The site on this CBS domain-containing protein from Actinomycetes posed a problem of mixed chemistry. Exposed strand edges offered backbone hydrogen bonds, while the surface around them placed aromatic and aliphatic side chains among polar and charged ones. A minibinder of 81 residues had to accommodate all of these on one small fold.

Target sequence: MTRDPRTVAAAMVTAPWTHGCDLTVAGAREAFTDAHVHMLLLTDGGVLRGTLLRDDLAGATDPGGPALDLAPLAGRTVSPDSPVEEALALMREQGTRRLAVVDAGGHLRGLLCLKRTLDGFCSDADVRARALEHGGLHQIGQTGG

Starting binder sequence: QEERPFEELPQEVQDFLRNFAGSKRRPMIEYDPEKDYYDVFDRRKSSSSPYDYLFLGILRYDEKLGRWLFFMAKPHYNYDQ

A model of the two together, with the target as the first chain:
């Protein structure tokens, strides 16, 4: 075996943040107040029902309205079995750096995150490494054994 | 990696993780024997789906400090700065 194509599954973050489909426009706007949040994933029983970018909310006039009505799937998803190169081409075409990873049944499997440097993807290993380096460290308990 | 019983952790660690998790439900933990730490996941609201876990961070016992450390996952994959 000489072929070793890198798949989306190998590059993706496997347990991304999600929201329920009852998310309101106001709730979506609140989530986007964190500057590190670039895409919201709306799920129902693990099935992806919609995606949101900040710009999707720009014209919304009803803060109590369902965010799902503004949350397309088209052009926002990729299969875990797809070659990474295909996902990268889609991201370049759209000028975006996030794709939701869904399987054939529509279940959310992960989030593909192209780094700002455009030279690779943020993976589970990168998330864990960054958490260990200088993430939000909490020391638990003061009592020694 | 294997799922481990949350209840085997010291009570103060259990209490911390429950308070940290947004759902206040019992977190799921998986031990990584190669790296000697636990992956910690929050279970999303009222879900039984195997795909409805949220990665919260890494839990590790530090022998030098004599205490448990929790390294909160930041959404670095969403970081644009």

Every structure and effect reported here came from computational prediction, not from measurement. In the starting model, binder strand 4 paired with target G136, H138 and I140, and binder strand 3 paired with target A15 while resting against the target helix bearing V127, R128 and L132. Each variant was made from, and compared with, the best design so far, called the reference. Residues belong to the binder unless marked as the target's.

## Variant 1: Y53R and L54N

As a result of Y53R and L54N, predicted affinity increased greatly. On strand 3, L54 had only rested against target W17; asparagine kept that contact and hydrogen-bonded to both the backbone and side chain of target T18. Loop residue 53 merely grazed target A15 and P16 before and after. The new bonds offered a plausible explanation, although the edits were not separated. Both were carried forward.

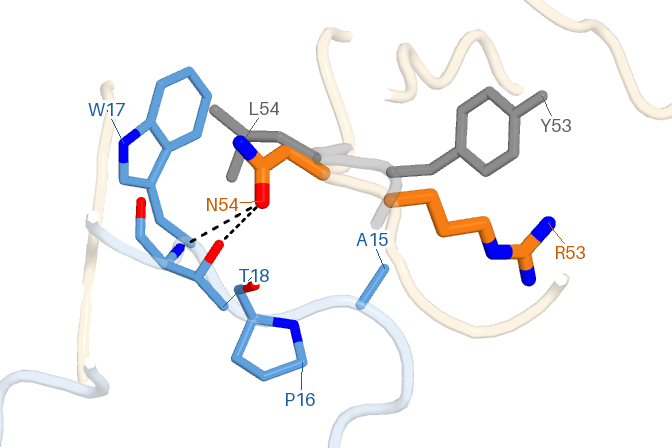
L54N and Y53R beside target A15, P16, W17 and T18, with old side chains gray, new ones orange and target residues blue. In every panel, a dashed line is a polar contact in that particular model; the description keeps to bonds found in a majority of the models.

## Variant 2: S49E, D52S and R53E

On this prediction, S49E, D52S and R53E would make binding far weaker. In the reference loop, D52 lay against target G45 and G46 and bonded to the latter's backbone, while S49 and R53 hardly reached the target. The variant could not be placed reliably, so its contacts offered no explanation.

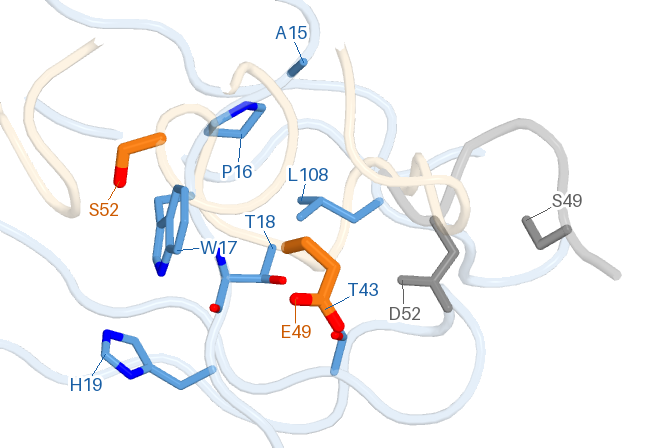
S49E and D52S, overlaid on the reference pose, near target W17, T18 and T43.

## Variant 3: D39Y and D52H

With D39Y and D52H in place, modelled binding was much weaker than for the reference. D39, on strand 2, had formed a salt bridge with target R128, and D52 had bonded to target G46. Lost carboxylates or added bulk might have been responsible, but no dependable pose emerged.

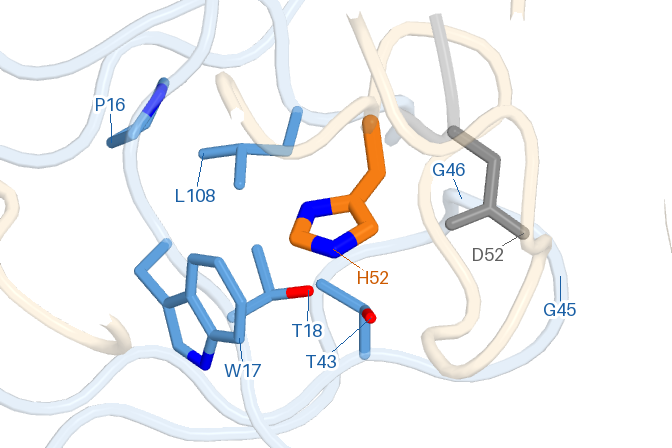
D52H, overlaid on the reference pose, near target T43, G45 and G46.

## Variant 4: M72Q

M72Q, assessed against the target, gave a predicted gain in affinity. This strand 4 position kept its packing and backbone pairing with target G136, and glutamine added a hydrogen bond to target H138. An amide of similar reach to methionine probably suited the polar imidazole better. The variant became the reference.

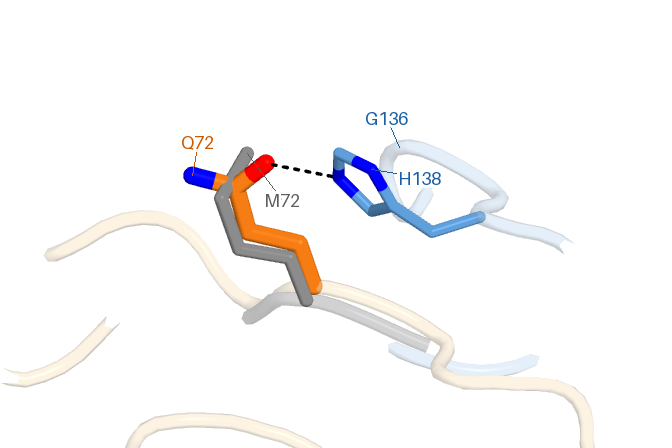
M72Q beside target G136 and H138.

## Variant 5: Q72I

Once Q72I was introduced, binding was expected to decrease relative to the reference. The backbone pairing survived, but isoleucine could only lean on target H138, and F70 lost its packing against that histidine. This supported the inference that glutamine's hydrogen bond was useful.

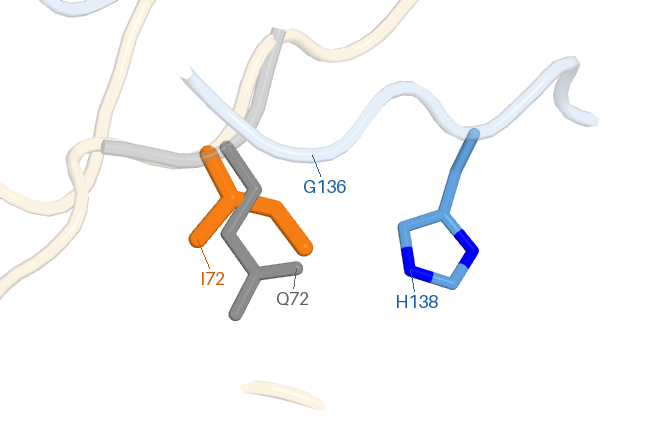
Q72I beside target G136 and H138.

## Variant 6: Q1P and D39V

After Q1P and D39V, computed affinity held. Valine gave up the salt bridge but still lay against target R128, which the new terminal proline only brushed. The charge pair thus appeared dispensable, perhaps because arginine's long stem also accepts nonpolar contact. The reference was unchanged.

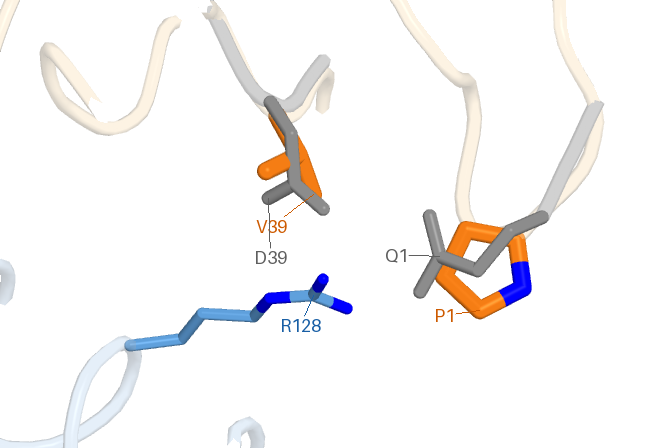
D39V and Q1P beside target R128.

## Variant 7: L65F and L69K

According to the prediction, L65F and L69K would weaken binding. Loop residue 65 lost a marginal contact with target Q139, while K69, on strand 4, met target L137 and Q139 as leucine had. A charge beside the target's leucine may have been unfavorable, but the contacts did not settle the cause.

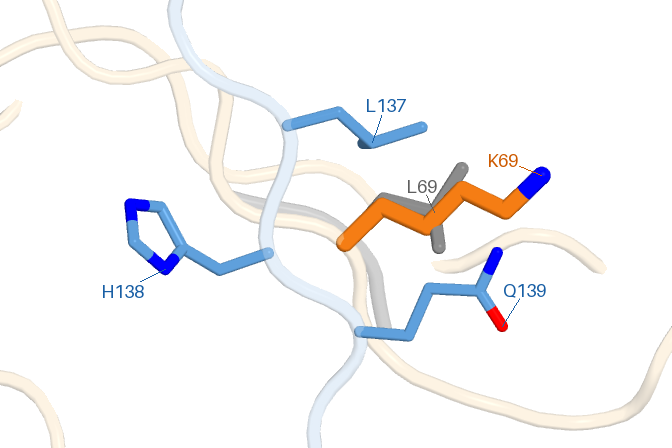
L69K beside target L137, H138 and Q139.

## Variant 8: Q1P and Q72I

With Q1P and Q72I present, predicted binding was weaker than for the reference. Neither residue at position 1 engaged the target steadily. Position 72 again lost its hydrogen bond to target H138, and the outcome matched that of Q72I alone.

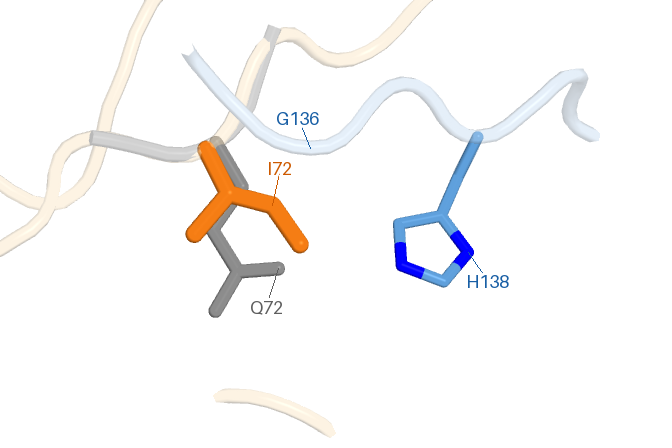
Q72I with target G136 and H138.

## Variant 9: F55V and R67E

The variant carrying F55V and R67E showed a large loss in computed affinity. F55, on strand 3, had covered target V127 and R128, whereas R67, on strand 4, only skimmed target I140, Q142 and T143. Removing the ring was a plausible cause, but paired edits and an unreliable pose left this uncertain.

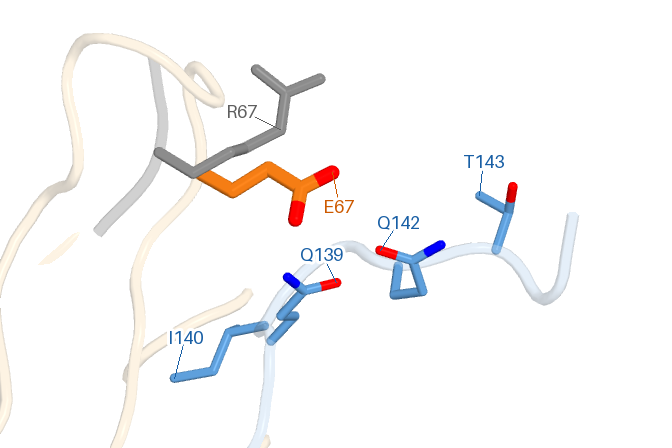
R67E near target Q139, I140, Q142 and T143.

## Variant 10: E12K and H76Y

Once E12K and H76Y were made, binding was expected to stay about level with the reference. Residue 12, in helix 1, remained at the fringe of target I140 and G141, and loop residue 76 at that of target H36. Such light contact probably explained the tolerance. Neither edit was kept.

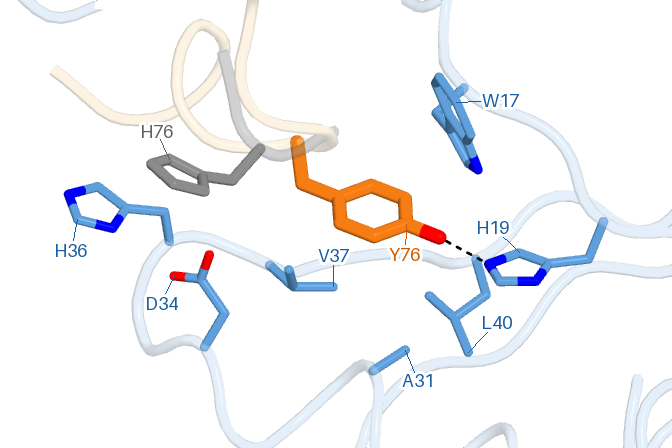
H76Y near target W17, H36 and V37.

## Variant 11: D39V, D42I and Q72I

As a result of D39V, D42I and Q72I, predicted affinity rose. On strand 2, D42 had lacked a steady partner, whereas isoleucine reached target W17. V39 and I72 touched target R128 and H138, respectively, without the former polar bonds. The binder also shifted, bringing Y37 onto target L132 and letting N54 bond to the backbone of target P16.

Since Q72I had been unfavorable and D39V neutral alongside Q1P, nonpolar cover of the indole by I42 was a reasonable hypothesis, though that edit was never tested alone. All three entered the reference.

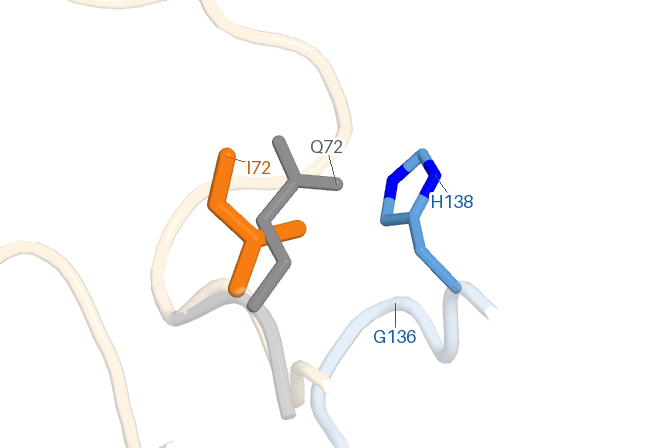
Q72I next to target G136 and H138.

## Variant 12: F71R and Y77Q

On this prediction, F71R and Y77Q would make binding much weaker. On strand 4, arginine took phenylalanine's place against target L132 and L137, putting a charge on a hydrophobic patch. Loop residue 77 lost its hydrogen bond to target W17, and the binder moved, drawing I42 off that ring. Either edit could have contributed.

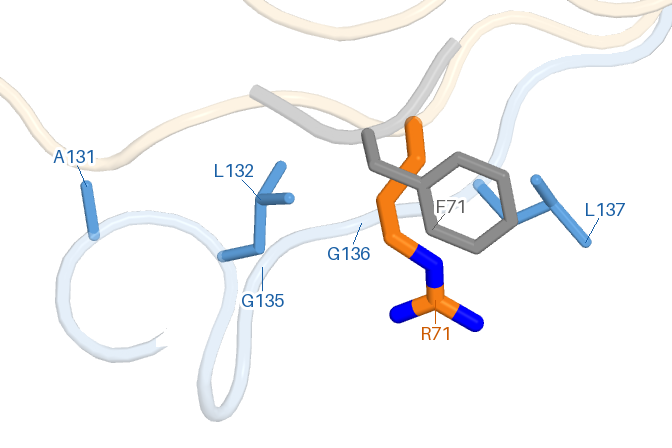
F71R beside target A131, L132 and L137.

## Variant 13: R44Y, Y51E and N54K

With R44Y, Y51E and N54K in place, modelled binding fell below that of the reference. Lysine still bonded to the side chain of target T18, but not to the backbone of target P16 or T18. Loop residue 51 lost its hydrogen bond to target R109, and residue 44, on strand 2, its faint contacts. The missing bonds may together have explained the decline.

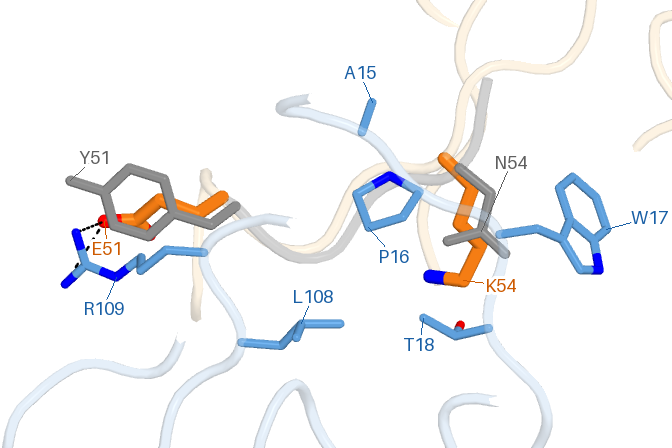
N54K and Y51E near target P16, W17, T18 and R109.

## Variant 14: R44L, R67L and N78F

R44L, R67L and N78F together gave a predicted loss in affinity. L44 had no steady partner, and L67 lay along target Q139, G141 and Q142 without arginine's bond to the glycine backbone. Loop residue F78 gained contacts with target V13, P16, W17 and V127, but N54 lost its bond to the target T18 backbone. Extra packing apparently did not repay the lost hydrogen bonds.

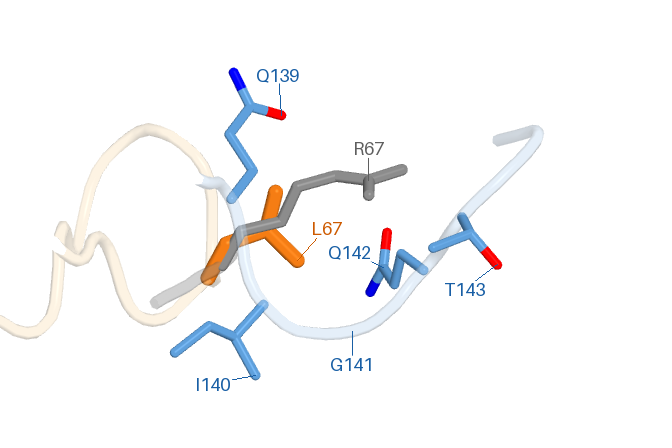
R67L beside target Q139, G141 and Q142.

## Variant 15: R25G and F55A

Once R25G and F55A were introduced, binding was expected to drop far below the reference. Residue 55 lost its backbone pairing with target A15 and its hold on target V127, R128 and A131, and the binder shifted. R25, on strand 1, had only grazed target W17. This again suggested an anchoring role for F55, although glycine might also have destabilized the binder's sheet.

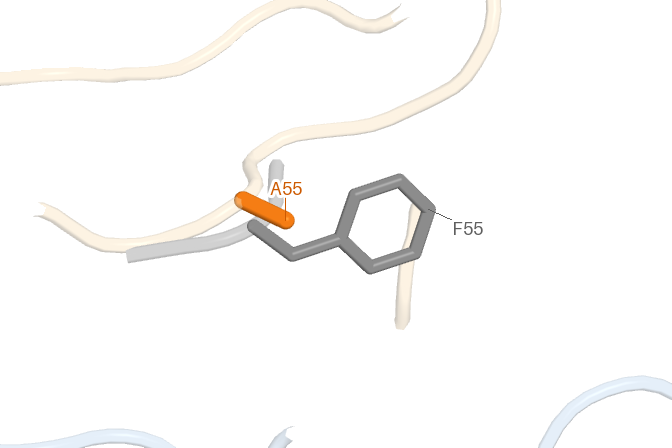
F55A, with the reference binder overlaid on the new pose and no target residue near enough to draw.

## Variant 16: F71L

As a result of F71L, computed affinity decreased sharply. Leucine still touched target L132 and L137, but the binder was displaced, separating Y37 from target L132, I42 from target W17 and N54 from the target P16 backbone. Hydrophobicity alone therefore seemed insufficient; the ring's size and flatness probably set how the binder was seated.

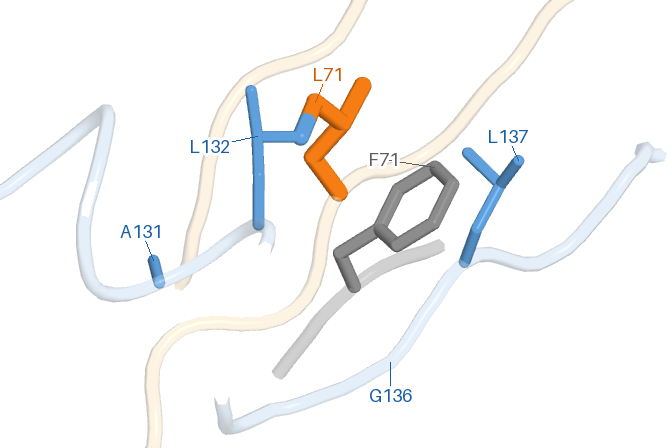
F71L beside target A131, L132, G136 and L137.

## Variant 17: I72N

By this prediction, I72N would make binding essentially no different. Asparagine kept the pairing with target G136 but neither packed against nor bonded to target H138. One methylene shorter than glutamine, it probably lacked the necessary reach. The reference retained I72.

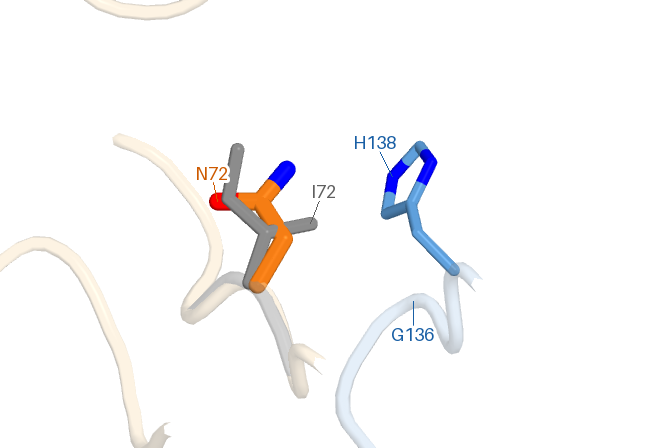
I72N beside target G136 and H138.

## Variant 18: I42D and N54L

With I42D and N54L restoring two starting residues, predicted binding was far weaker than for the reference. Aspartate no longer reached target W17, while leucine stayed on that ring but could not bond to target P16 or T18. The pose changed, and L56 and K74 also left the indole. This region thus seemed important, though the edits' shares were unresolved.

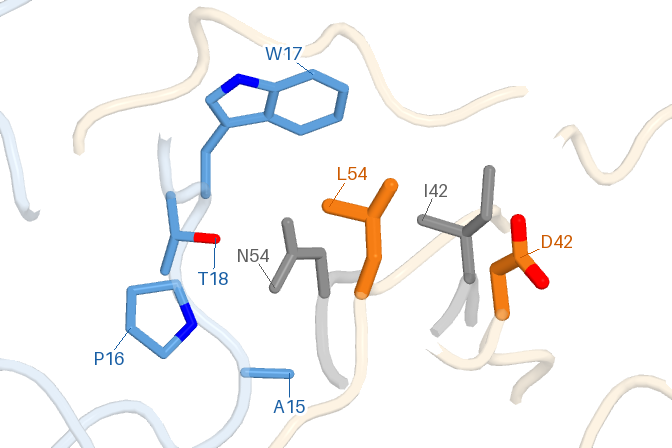
N54L and I42D near target A15, P16, W17 and T18.

## The resulting design and the target's preferences

Variant 11 was the best overall, differing from the start by D39V, D42I, Y53R, L54N and M72I. Its interface was modelled with confidence, and its predicted binding was far stronger than that of the start.

Final binder sequence: QEERPFEELPQEVQDFLRNFAGSKRRPMIEYDPEKDYYVVFIRRKSSSSPYDRNFLGILRYDEKLGRWLFFIAKPHYNYDQ

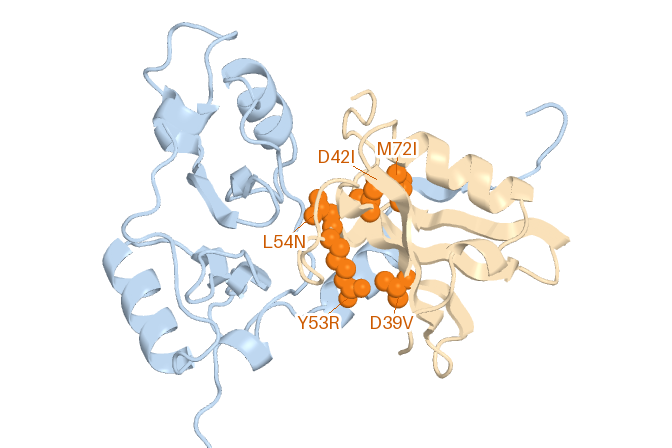
The final complex, with the target pale blue, the binder pale orange and side chains that differ from the start as orange spheres.

The predictions favored a binder that paired backbones with both target strand edges and placed two aromatic rings against the target helix: F55 on target V127, R128 and A131, and F71 on target L132 and neighboring L137. Around target W17, they favored the combination of nonpolar I42 and the short amide of N54, which bonded to target P16 and T18. At position 72, glutamine reaching target H138 was preferred in direct comparisons, although it was never tried in the final background. Position 39 tolerated valine in place of a salt bridge.

Variants that shrank or charged the aromatic anchors were strongly disfavored. On less direct evidence from combined edits, the predictions also argued against a charge at position 69 and against giving up the hydrogen bonds of Y51, D52, N54 or R67, even where additional nonpolar contact came in exchange.